# Replacements in a minibinder against a DUF1801 domain-containing protein

The target is a DUF1801 domain-containing protein from the Parcubacteria group.

Target sequence: MRYISEEDLTLFERVKRTVERMREPDLGLDEEGRKIILSCHMLARAAAKVFPVRVRDGYFAVNYQHSWVETPGGHLVDLYPVAVVGGPIMFEGSMASPQCRIYRRLSARKLSAGRFGKNSFRRSVRRITRALKDAQLGMDAHQFAASP

Starting binder sequence: QTFREPFREFERPFFRVLYSLQKLLIKLGEGDREVAQELIKEAFEEFERAVQKLIERYGVSEFQ

Folding the sequences together gives this model.
């Protein structure tokens, strides 16, 4: 059994708190004039710009297209679970595990063509990245003020 | 009527269990975290079986 290290767990806790404290930015309209809703694909990419995690794309369960991130220790962090009950959640990563049969990774090229290259998508990732960085600064300032 | 609506009814209890196990994972000392990880693995195994039952009842085409 591959265990989760203290380093990865500490990273996860910071990721979870940052995502939960983030003010959801206004993402504007897409190229068809529709309101952009924050998605797991955007959040995974934004988180990878802020934290030392890697973007993973694929499917959740049967065929729900999904994106998550992977820690340096190879563990799975779902930042925006399909159910969205309690925010980011972490699982041990193992290629033989049932987690990898439910979170099935696919080639980024197959999922990213056209969709992730659109200007509105890239802008959304940038705005979410900024919101995550702002949340980190608030957490750091709060910590130095010795508040709970 | 989409697959997502019935699937959400199976997802909700699954994630409730996972969030509870994650709280244990965070609170437990290093030596006890292996128990929480094993229970998480078992929860995924049960969820995988539930997904197979959904496929059998509704067919693969309902999930495209």
């Amino acid at each position: 059994m591959r265990y989760i290290s203290e380093e990865d767990l500490t990273l996860f806790e910071r990721v979870k708190r940052t995502v939960e404290r983030m003010r959801e930015p206004d993402l504007g309209l897409d190229e068809e004039g529709r309101k952009i809703i924050l998605s797991c694909h955007m959040l995974a990419r934004a988180a990878a710009k802020v934290f030392p995690v890697r973007v993973r794309d694929g499917y959740f369960a049967v065929n729900y297209q999904h994106s998550w991130v992977e820690t340096p220790g190879g563990h799975l962090v779902d930042l925006y679970p399909v159910a969205v009950v309690g925010g980011p959640i972490m699982f041990e990563g193992s290629m033989a595990s049932p987690q990898c049969r439910i979170y099935r990774r696919l080639s980024a090229r197959k999922l990213s063509a056209g969709r992730f290259g659109k200007n509105s998508f890239r802008r959304s990732v940038r705005r979410i990245t900024r919101a995550l960085k702002d949340a980190q600064l608030g957490m750091d300032a709060h910590q130095f003020a010795a508040s709970p | 009527q989409t697959f997502r609506e019935p699937f959400r009814e199976f997802e909700r209890p699954f994630f409730r269990v996972l969030y509870s196990l994650q709280k244990l994972l965070i609170k437990l000392g290093e030596g006890d975290r292996e128990v929480a990880q094993e229970l998480i693995k078992e929860a995924f195994e049960e969820f995988e079986r539930a997904v197979q039952k959904l496929i059998e009842r509704y067919g693969v085409s309902e999930f495209q």

All structures and effects on binding described here come from computer prediction, not from laboratory measurement.

## Ser20Ala

Is the Ser20Ala design predicted to bind less well than its parent, the starting binder?

Yes, far less well. Binder Ser20, in the first helix, has no lasting contact with the target, yet with alanine the model cannot place the binder confidently. The contacts do not explain this loss.

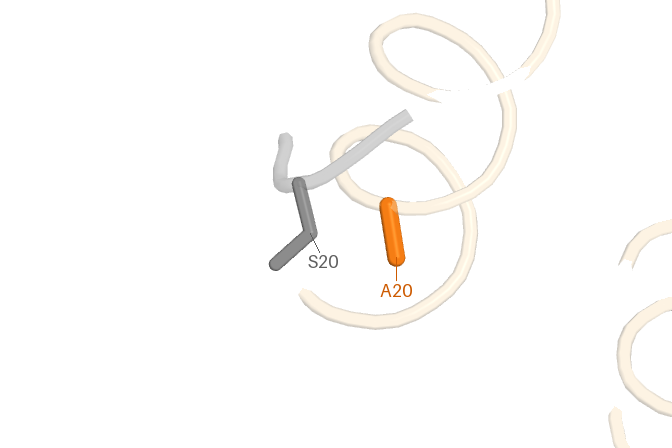
Ser20Ala, with no target residue near enough to draw; close-ups show old side chains in gray, new ones in orange and target residues in blue. These views use one predicted model apiece and draw its polar contacts as dashes; the description keeps to bonds found in a majority of the models.

## Glu48Pro

What impact does Glu48Pro have on predicted binding strength?

It falls sharply, and no reliable complex emerges. Binder Glu48, in the second helix, lies against target Arg101 and Ile102 and forms a salt bridge with the arginine. Proline cannot make that bridge and probably distorts the helix too.

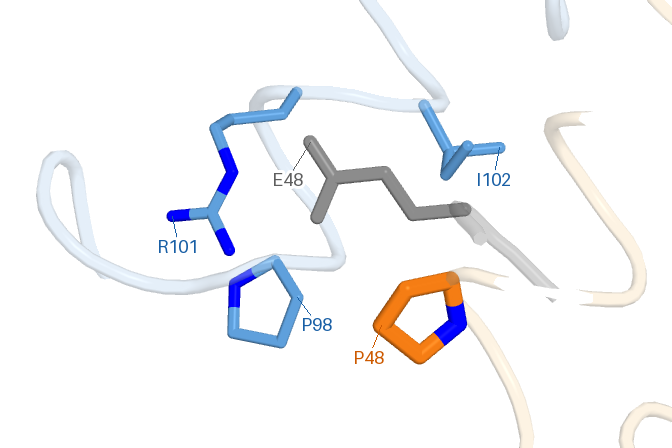
Glu48Pro with target Pro98, Arg101 and Ile102.

## Glu11Gln/Gln37Tyr

What's the likely effect of Glu11Gln/Gln37Tyr?

Likely a large loss in binding, with the binder's placement uncertain. In the parent, Glu11 touches target Phe60, while Gln37 rests on target Tyr3 and Ile4 and hydrogen-bonds to the Ile4 backbone. A bulky tyrosine may not preserve that bond, but neither replacement is isolated.

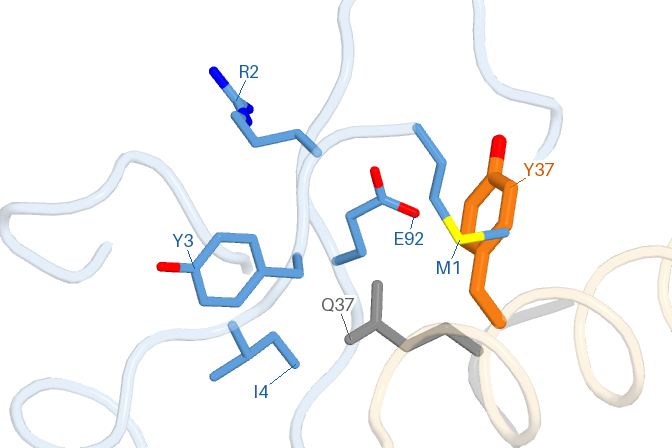
Gln37Tyr with target Met1, Arg2, Tyr3, Ile4 and Glu92.

## Glu11Arg

Does the model expect Glu11Arg to bind less well than the parent?

No, it predicts better binding. This first-helix position trades contact with target Phe60 for contact with Val82, perhaps through arginine's longer reach. At the binder's tail, Gln64 now touches target Asn63, while Phe63 loses its backbone hydrogen bond to that residue. This design becomes the parent.

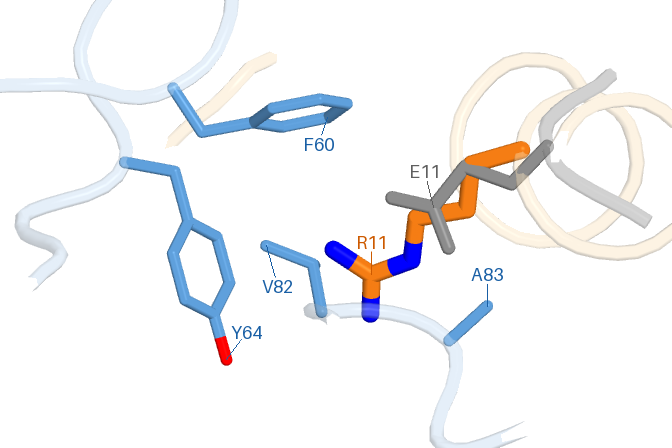
Glu11Arg with target Phe60, Tyr64, Val82 and Ala83.

## Arg11Met

How does Arg11Met change predicted binding strength?

It decreases greatly, leaving no dependable pose. Methionine might seem a good partner for target Val82, which binder Arg11 touches. Its poor showing suggests that a flexible hydrophobic chain is not enough here, so arginine stays.

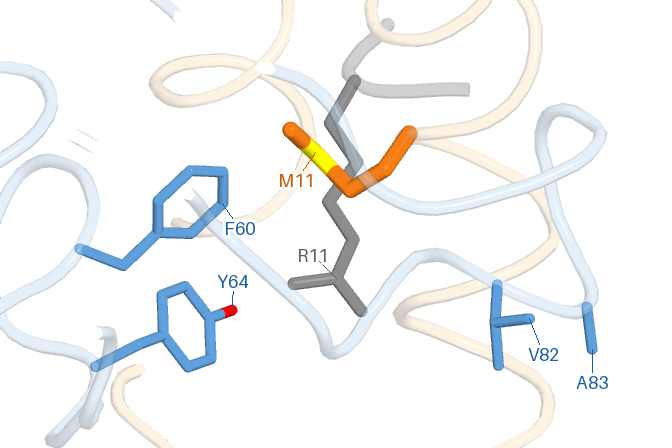
Arg11Met with target Phe60, Tyr64, Val82 and Ala83.

## Glu34Lys

What is Glu34Lys likely to do?

Likely little to binding. Both side chains rest against target Tyr3 from the binder's second helix, suggesting that this contact depends little on charge. The parent keeps Glu34.

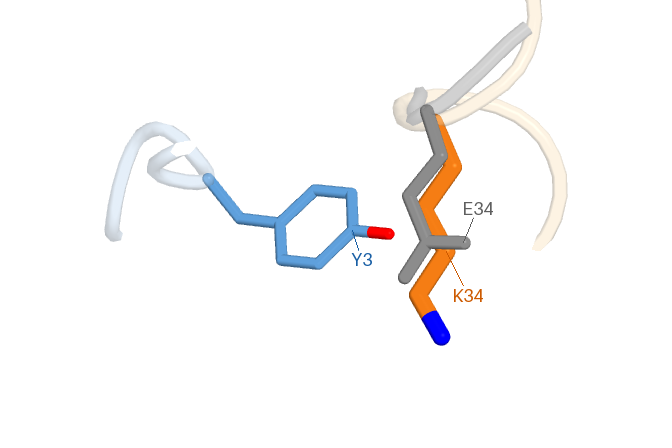
Glu34Lys with target Tyr3.

## Gln22Asn/Gln64Asn

Is Gln22Asn/Gln64Asn predicted to bind less well than the parent?

Yes, much less well, and its position on the target is unresolved. Binder Gln22, in the first helix, contacts target Phe12, Ile89 and Met90 and hydrogen-bonds to the Met90 backbone, while the terminal Gln64 touches target Asn63. Both replacements keep the amide but shorten its reach, and their effects cannot be separated.

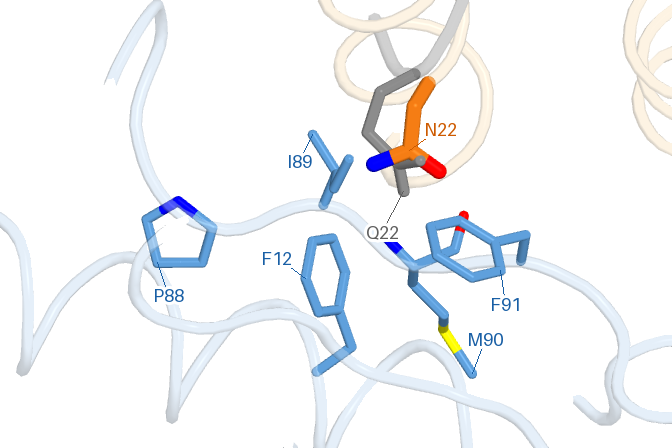
Gln22Asn with target Phe12, Pro88, Ile89, Met90 and Phe91.

## Arg33Lys/Glu34Asp/Glu48Arg

What impact does Arg33Lys/Glu34Asp/Glu48Arg have on computed binding strength?

It drops steeply, with no trustworthy complex. Binder Arg33 forms a salt bridge with target Glu6 and touches Leu9, and binder Glu34 meets target Tyr3. Glu48Arg puts a positive charge where the parent pairs with target Arg101. Repulsion is plausible, though the other replacements may contribute.

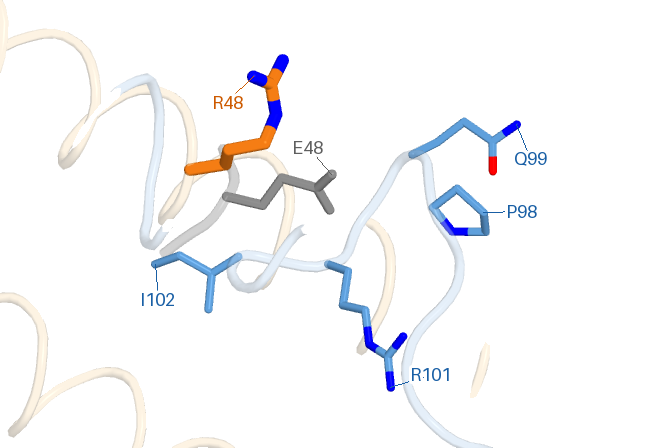
Glu48Arg with target Pro98, Gln99, Arg101 and Ile102.

## Phe15Val/Gln22Tyr/Ile26Lys

What's the likely effect of Phe15Val/Gln22Tyr/Ile26Lys?

Likely a large loss in binding, as the model settles on no clear pose. Binder Phe15 lies against target Phe60, Pro81 and Ala83, and Ile26 against target Phe12 and Glu13. Valine offers less hydrophobic surface, lysine brings charge near an aromatic ring, and tyrosine could disrupt Gln22's bond to target Met90. Any of these might matter.

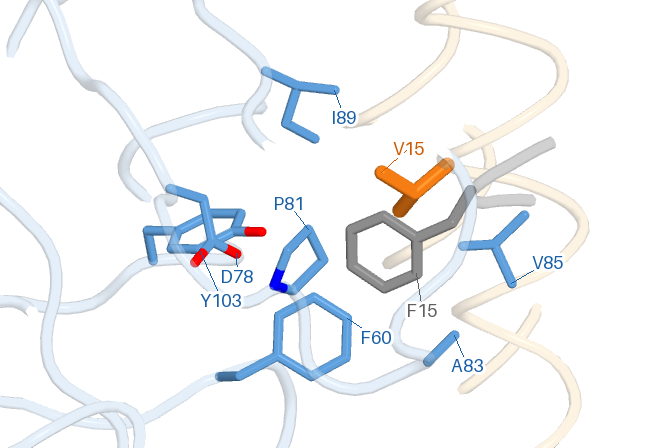
Phe15Val with target residues including Phe60, Pro81, Ala83 and Ile89.

## Gln22Tyr/Arg33Asn/Phe44Thr

Should we expect Gln22Tyr/Arg33Asn/Phe44Thr to bind less well than the parent?

Yes, predicted binding is far weaker and the pose unreliable. Binder Phe44, in the second helix, nestles among target Phe91, Pro98, Gln99, Ile102 and Tyr103, a space threonine probably cannot fill. The design also removes the charge that pairs with target Glu6 and the amide that bonds to target Met90, so the cause remains open.

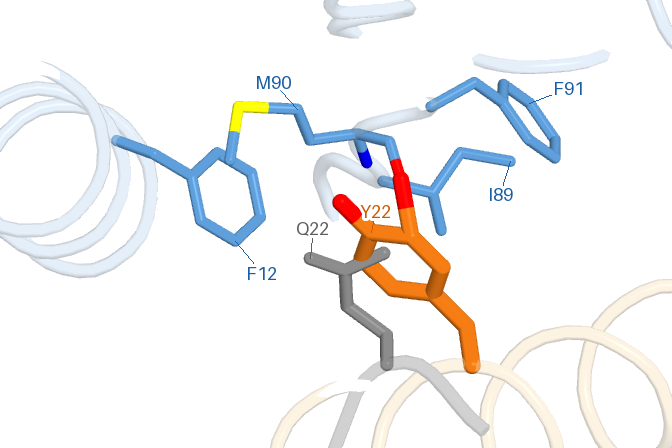
Gln22Tyr with target Phe12, Ile89, Met90 and Phe91.

## Ile40Ser/Phe44Tyr/Phe47Leu

How does Ile40Ser/Phe44Tyr/Phe47Leu affect predicted binding strength?

It falls a long way, and the binder finds no convincing placement. In the parent, Ile40 only grazes target Phe91 and Gln99, Phe44 fills the site beside them, and Phe47 contacts target Phe60 and Ile102. Added hydroxyls and lost bulk may together spoil this hydrophobic face of the second helix.

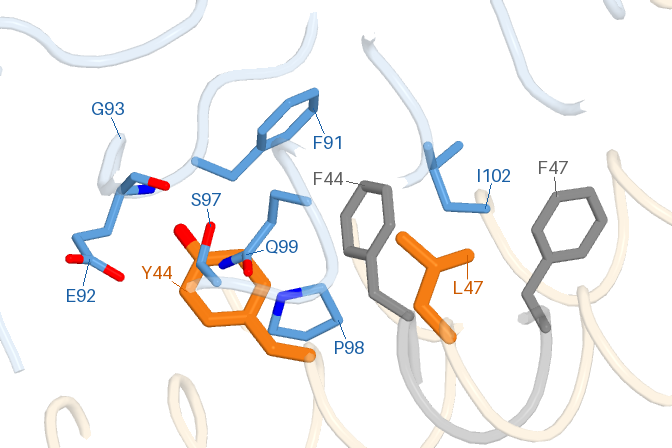
Phe44Tyr and Phe47Leu with target residues including Phe91, Pro98, Gln99 and Ile102.

## Phe47Leu

What is Phe47Leu likely to do on its own?

Likely weaken binding greatly, again without a reliable pose. Leucine keeps the hydrophobic character, so the size or flat shape of the ring seems important against target Phe60 and Ile102. This replacement alone could account for the preceding loss.

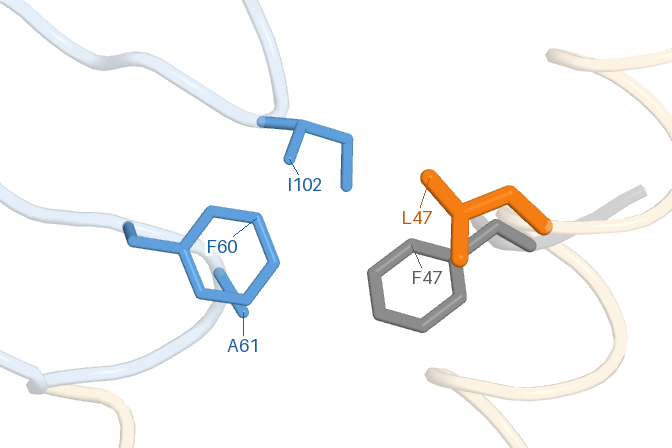
Phe47Leu with target Phe60, Ala61 and Ile102.

## Arg4Gln/Glu62Arg/Phe63Lys

Is Arg4Gln/Glu62Arg/Phe63Lys predicted to bind less well than the parent?

No, it is predicted to bind better. Binder position 4 makes no persistent contact before or after, but the tail engages more closely. Where Glu62 had no stable partner, Arg62 touches target Val62 and Arg104 and hydrogen-bonds to the Arg101 backbone, despite sharing Arg104's charge. Phe63 touched target Val62, whereas Lys63 meets target Tyr59 and Asn63 and makes backbone hydrogen bonds with Asn63 and Arg104.

Binder Ser61 also gains a backbone bond to target Asn63, and binder Phe3 reaches target Val62. Contacts from binder Ile26 to target Glu13 and binder Gln64 to target Asn63 fade. A better-anchored tail may explain the gain, though no single replacement can be credited. All three are carried forward.

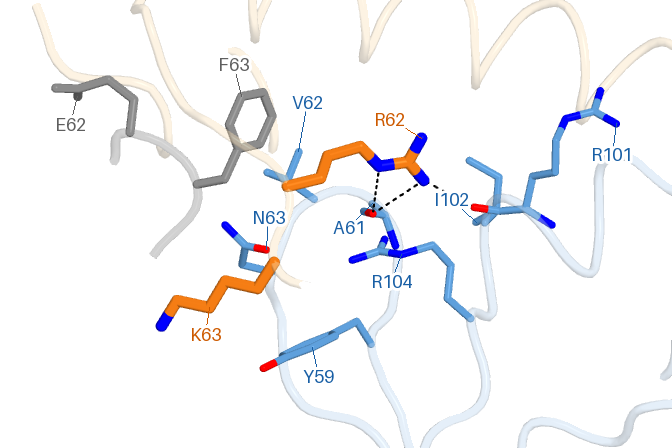
Glu62Arg and Phe63Lys with target residues including Tyr59, Val62, Asn63, Arg101 and Arg104.

## Ile26Leu

What impact does Ile26Leu have on predicted binding strength?

It increases. In this parent, Ile26 only brushes target Leu9, Phe12 and Glu13, whereas leucine settles against Phe12 and Glu13. Branching farther from the backbone probably improves the fit. Nearby, contact with target Met1 passes from binder Glu34 to Gln37. Leu26 joins the parent.

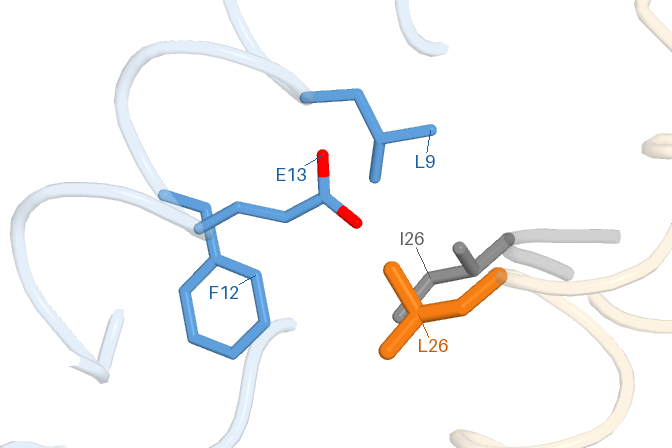
Ile26Leu with target Leu9, Phe12 and Glu13.

## Gln22Asn/Arg33Lys

What's the likely effect of Gln22Asn/Arg33Lys?

Likely a large loss in binding, with no well-defined complex. Binder Gln22 here touches target Phe12 and Ile89, and Arg33 still pairs with target Glu6. Lysine keeps the charge but lacks arginine's broad hydrogen-bonding group. That may matter, but the shorter amide at position 22 could also contribute.

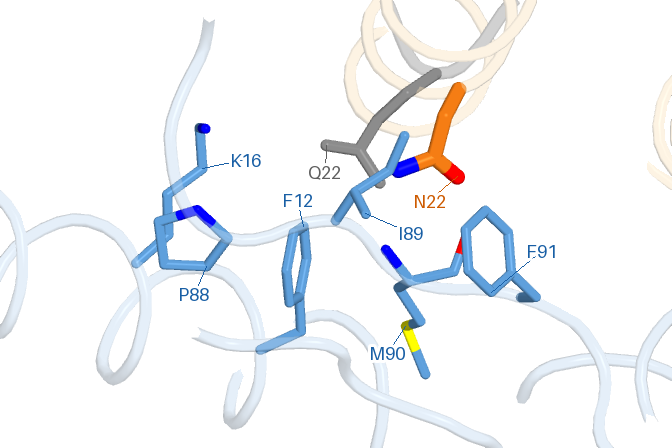
Gln22Asn with target residues including Phe12, Ile89 and Met90.

## Ile55Ala/Gln64Asn

Does the model expect Ile55Ala/Gln64Asn to bind less well than the parent?

No, about as well. Alanine, late in the binder's second helix, still touches target Val62. The terminal residue exchanges a backbone hydrogen bond with target Lys110 for contact with Leu106.

Binder Phe15 gains target Val85 and Ile89, and binder Leu18 shifts from target Phe91 to Ile89. Meanwhile, binder Tyr19 loses its bond to the target Gly87 backbone, and Gln22 leaves target Phe12. These changes appear to balance, and the parent stands.

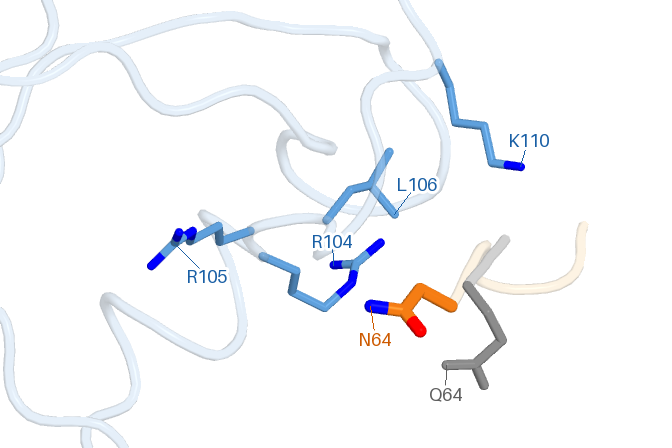
Gln64Asn with target Arg104, Arg105, Leu106 and Lys110.

## Gln22Asn/Lys41His

How does Gln22Asn/Lys41His change predicted binding strength?

It increases. Binder Asn22 keeps glutamine's contacts with target Phe12 and Ile89, adds Met90 and restores the hydrogen bond to its backbone. In the second helix, His41 retains lysine's contact with target Pro98 and also touches Met1. Binder Phe15 gains target Ile89 and binder Glu38 hydrogen-bonds to target Tyr3. Binder Leu18 leaves target Phe91, and binder Glu30 no longer sits near the like-charged target Glu6.

Both replacements are kept. Gln22Asn also appears in two much poorer designs, so its effect seems to depend on the accompanying sequence, and neither replacement earns the credit alone.

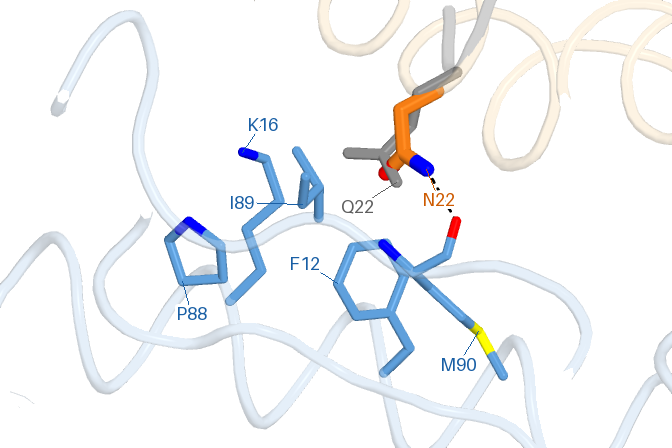
Gln22Asn with target Phe12, Lys16, Pro88, Ile89 and Met90.

## What does this target want from a binder?

The best design carries Arg4Gln/Glu11Arg/Gln22Asn/Ile26Leu/Lys41His/Glu62Arg/Phe63Lys. It is predicted to bind far better than the starting binder, with a confidently modelled interface.

Final binder sequence: QTFQEPFREFRRPFFRVLYSLNKLLLKLGEGDREVAQELIHEAFEEFERAVQKLIERYGVSRKQ

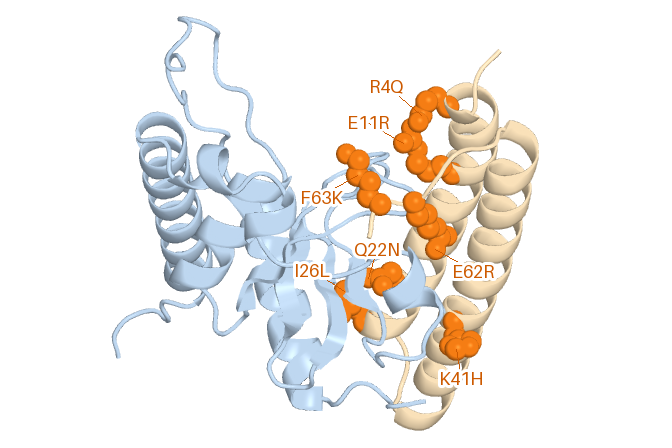
The whole final complex, with the target pale blue, the binder pale orange and side chains that differ from the start as orange spheres.

The predictions favor an aromatic core. Binder Phe7, Phe15 and Phe47 gather around target Phe60, Phe44 fills the site bounded by target Phe91, Pro98 and Ile102, and Leu18 and Tyr19 cover target Ile89. Only Phe47 is tested alone, and even leucine is a poor substitute.

Around that core, they favor binder Arg11 near target Val82, Leu26 against target Phe12, and His41 by target Met1 and Pro98. Amides at binder positions 22 and 37 bond to the target backbone, while binder Arg33 and Glu48 pair with target Glu6 and Arg101. A tail carrying Arg62 and Lys63 anchors beside target Asn63 and Arg104. Binder positions 34, 55 and 64 tolerate some change.

The predictions disfavor methionine at binder position 11, proline at 48 and, for reasons the contacts do not reveal, alanine at 20. Tyrosine at 22 or 37, replacement of Arg33 or Phe44, a smaller residue at 15 and a positive charge at 48 also warrant caution, although that evidence comes only from combined replacements.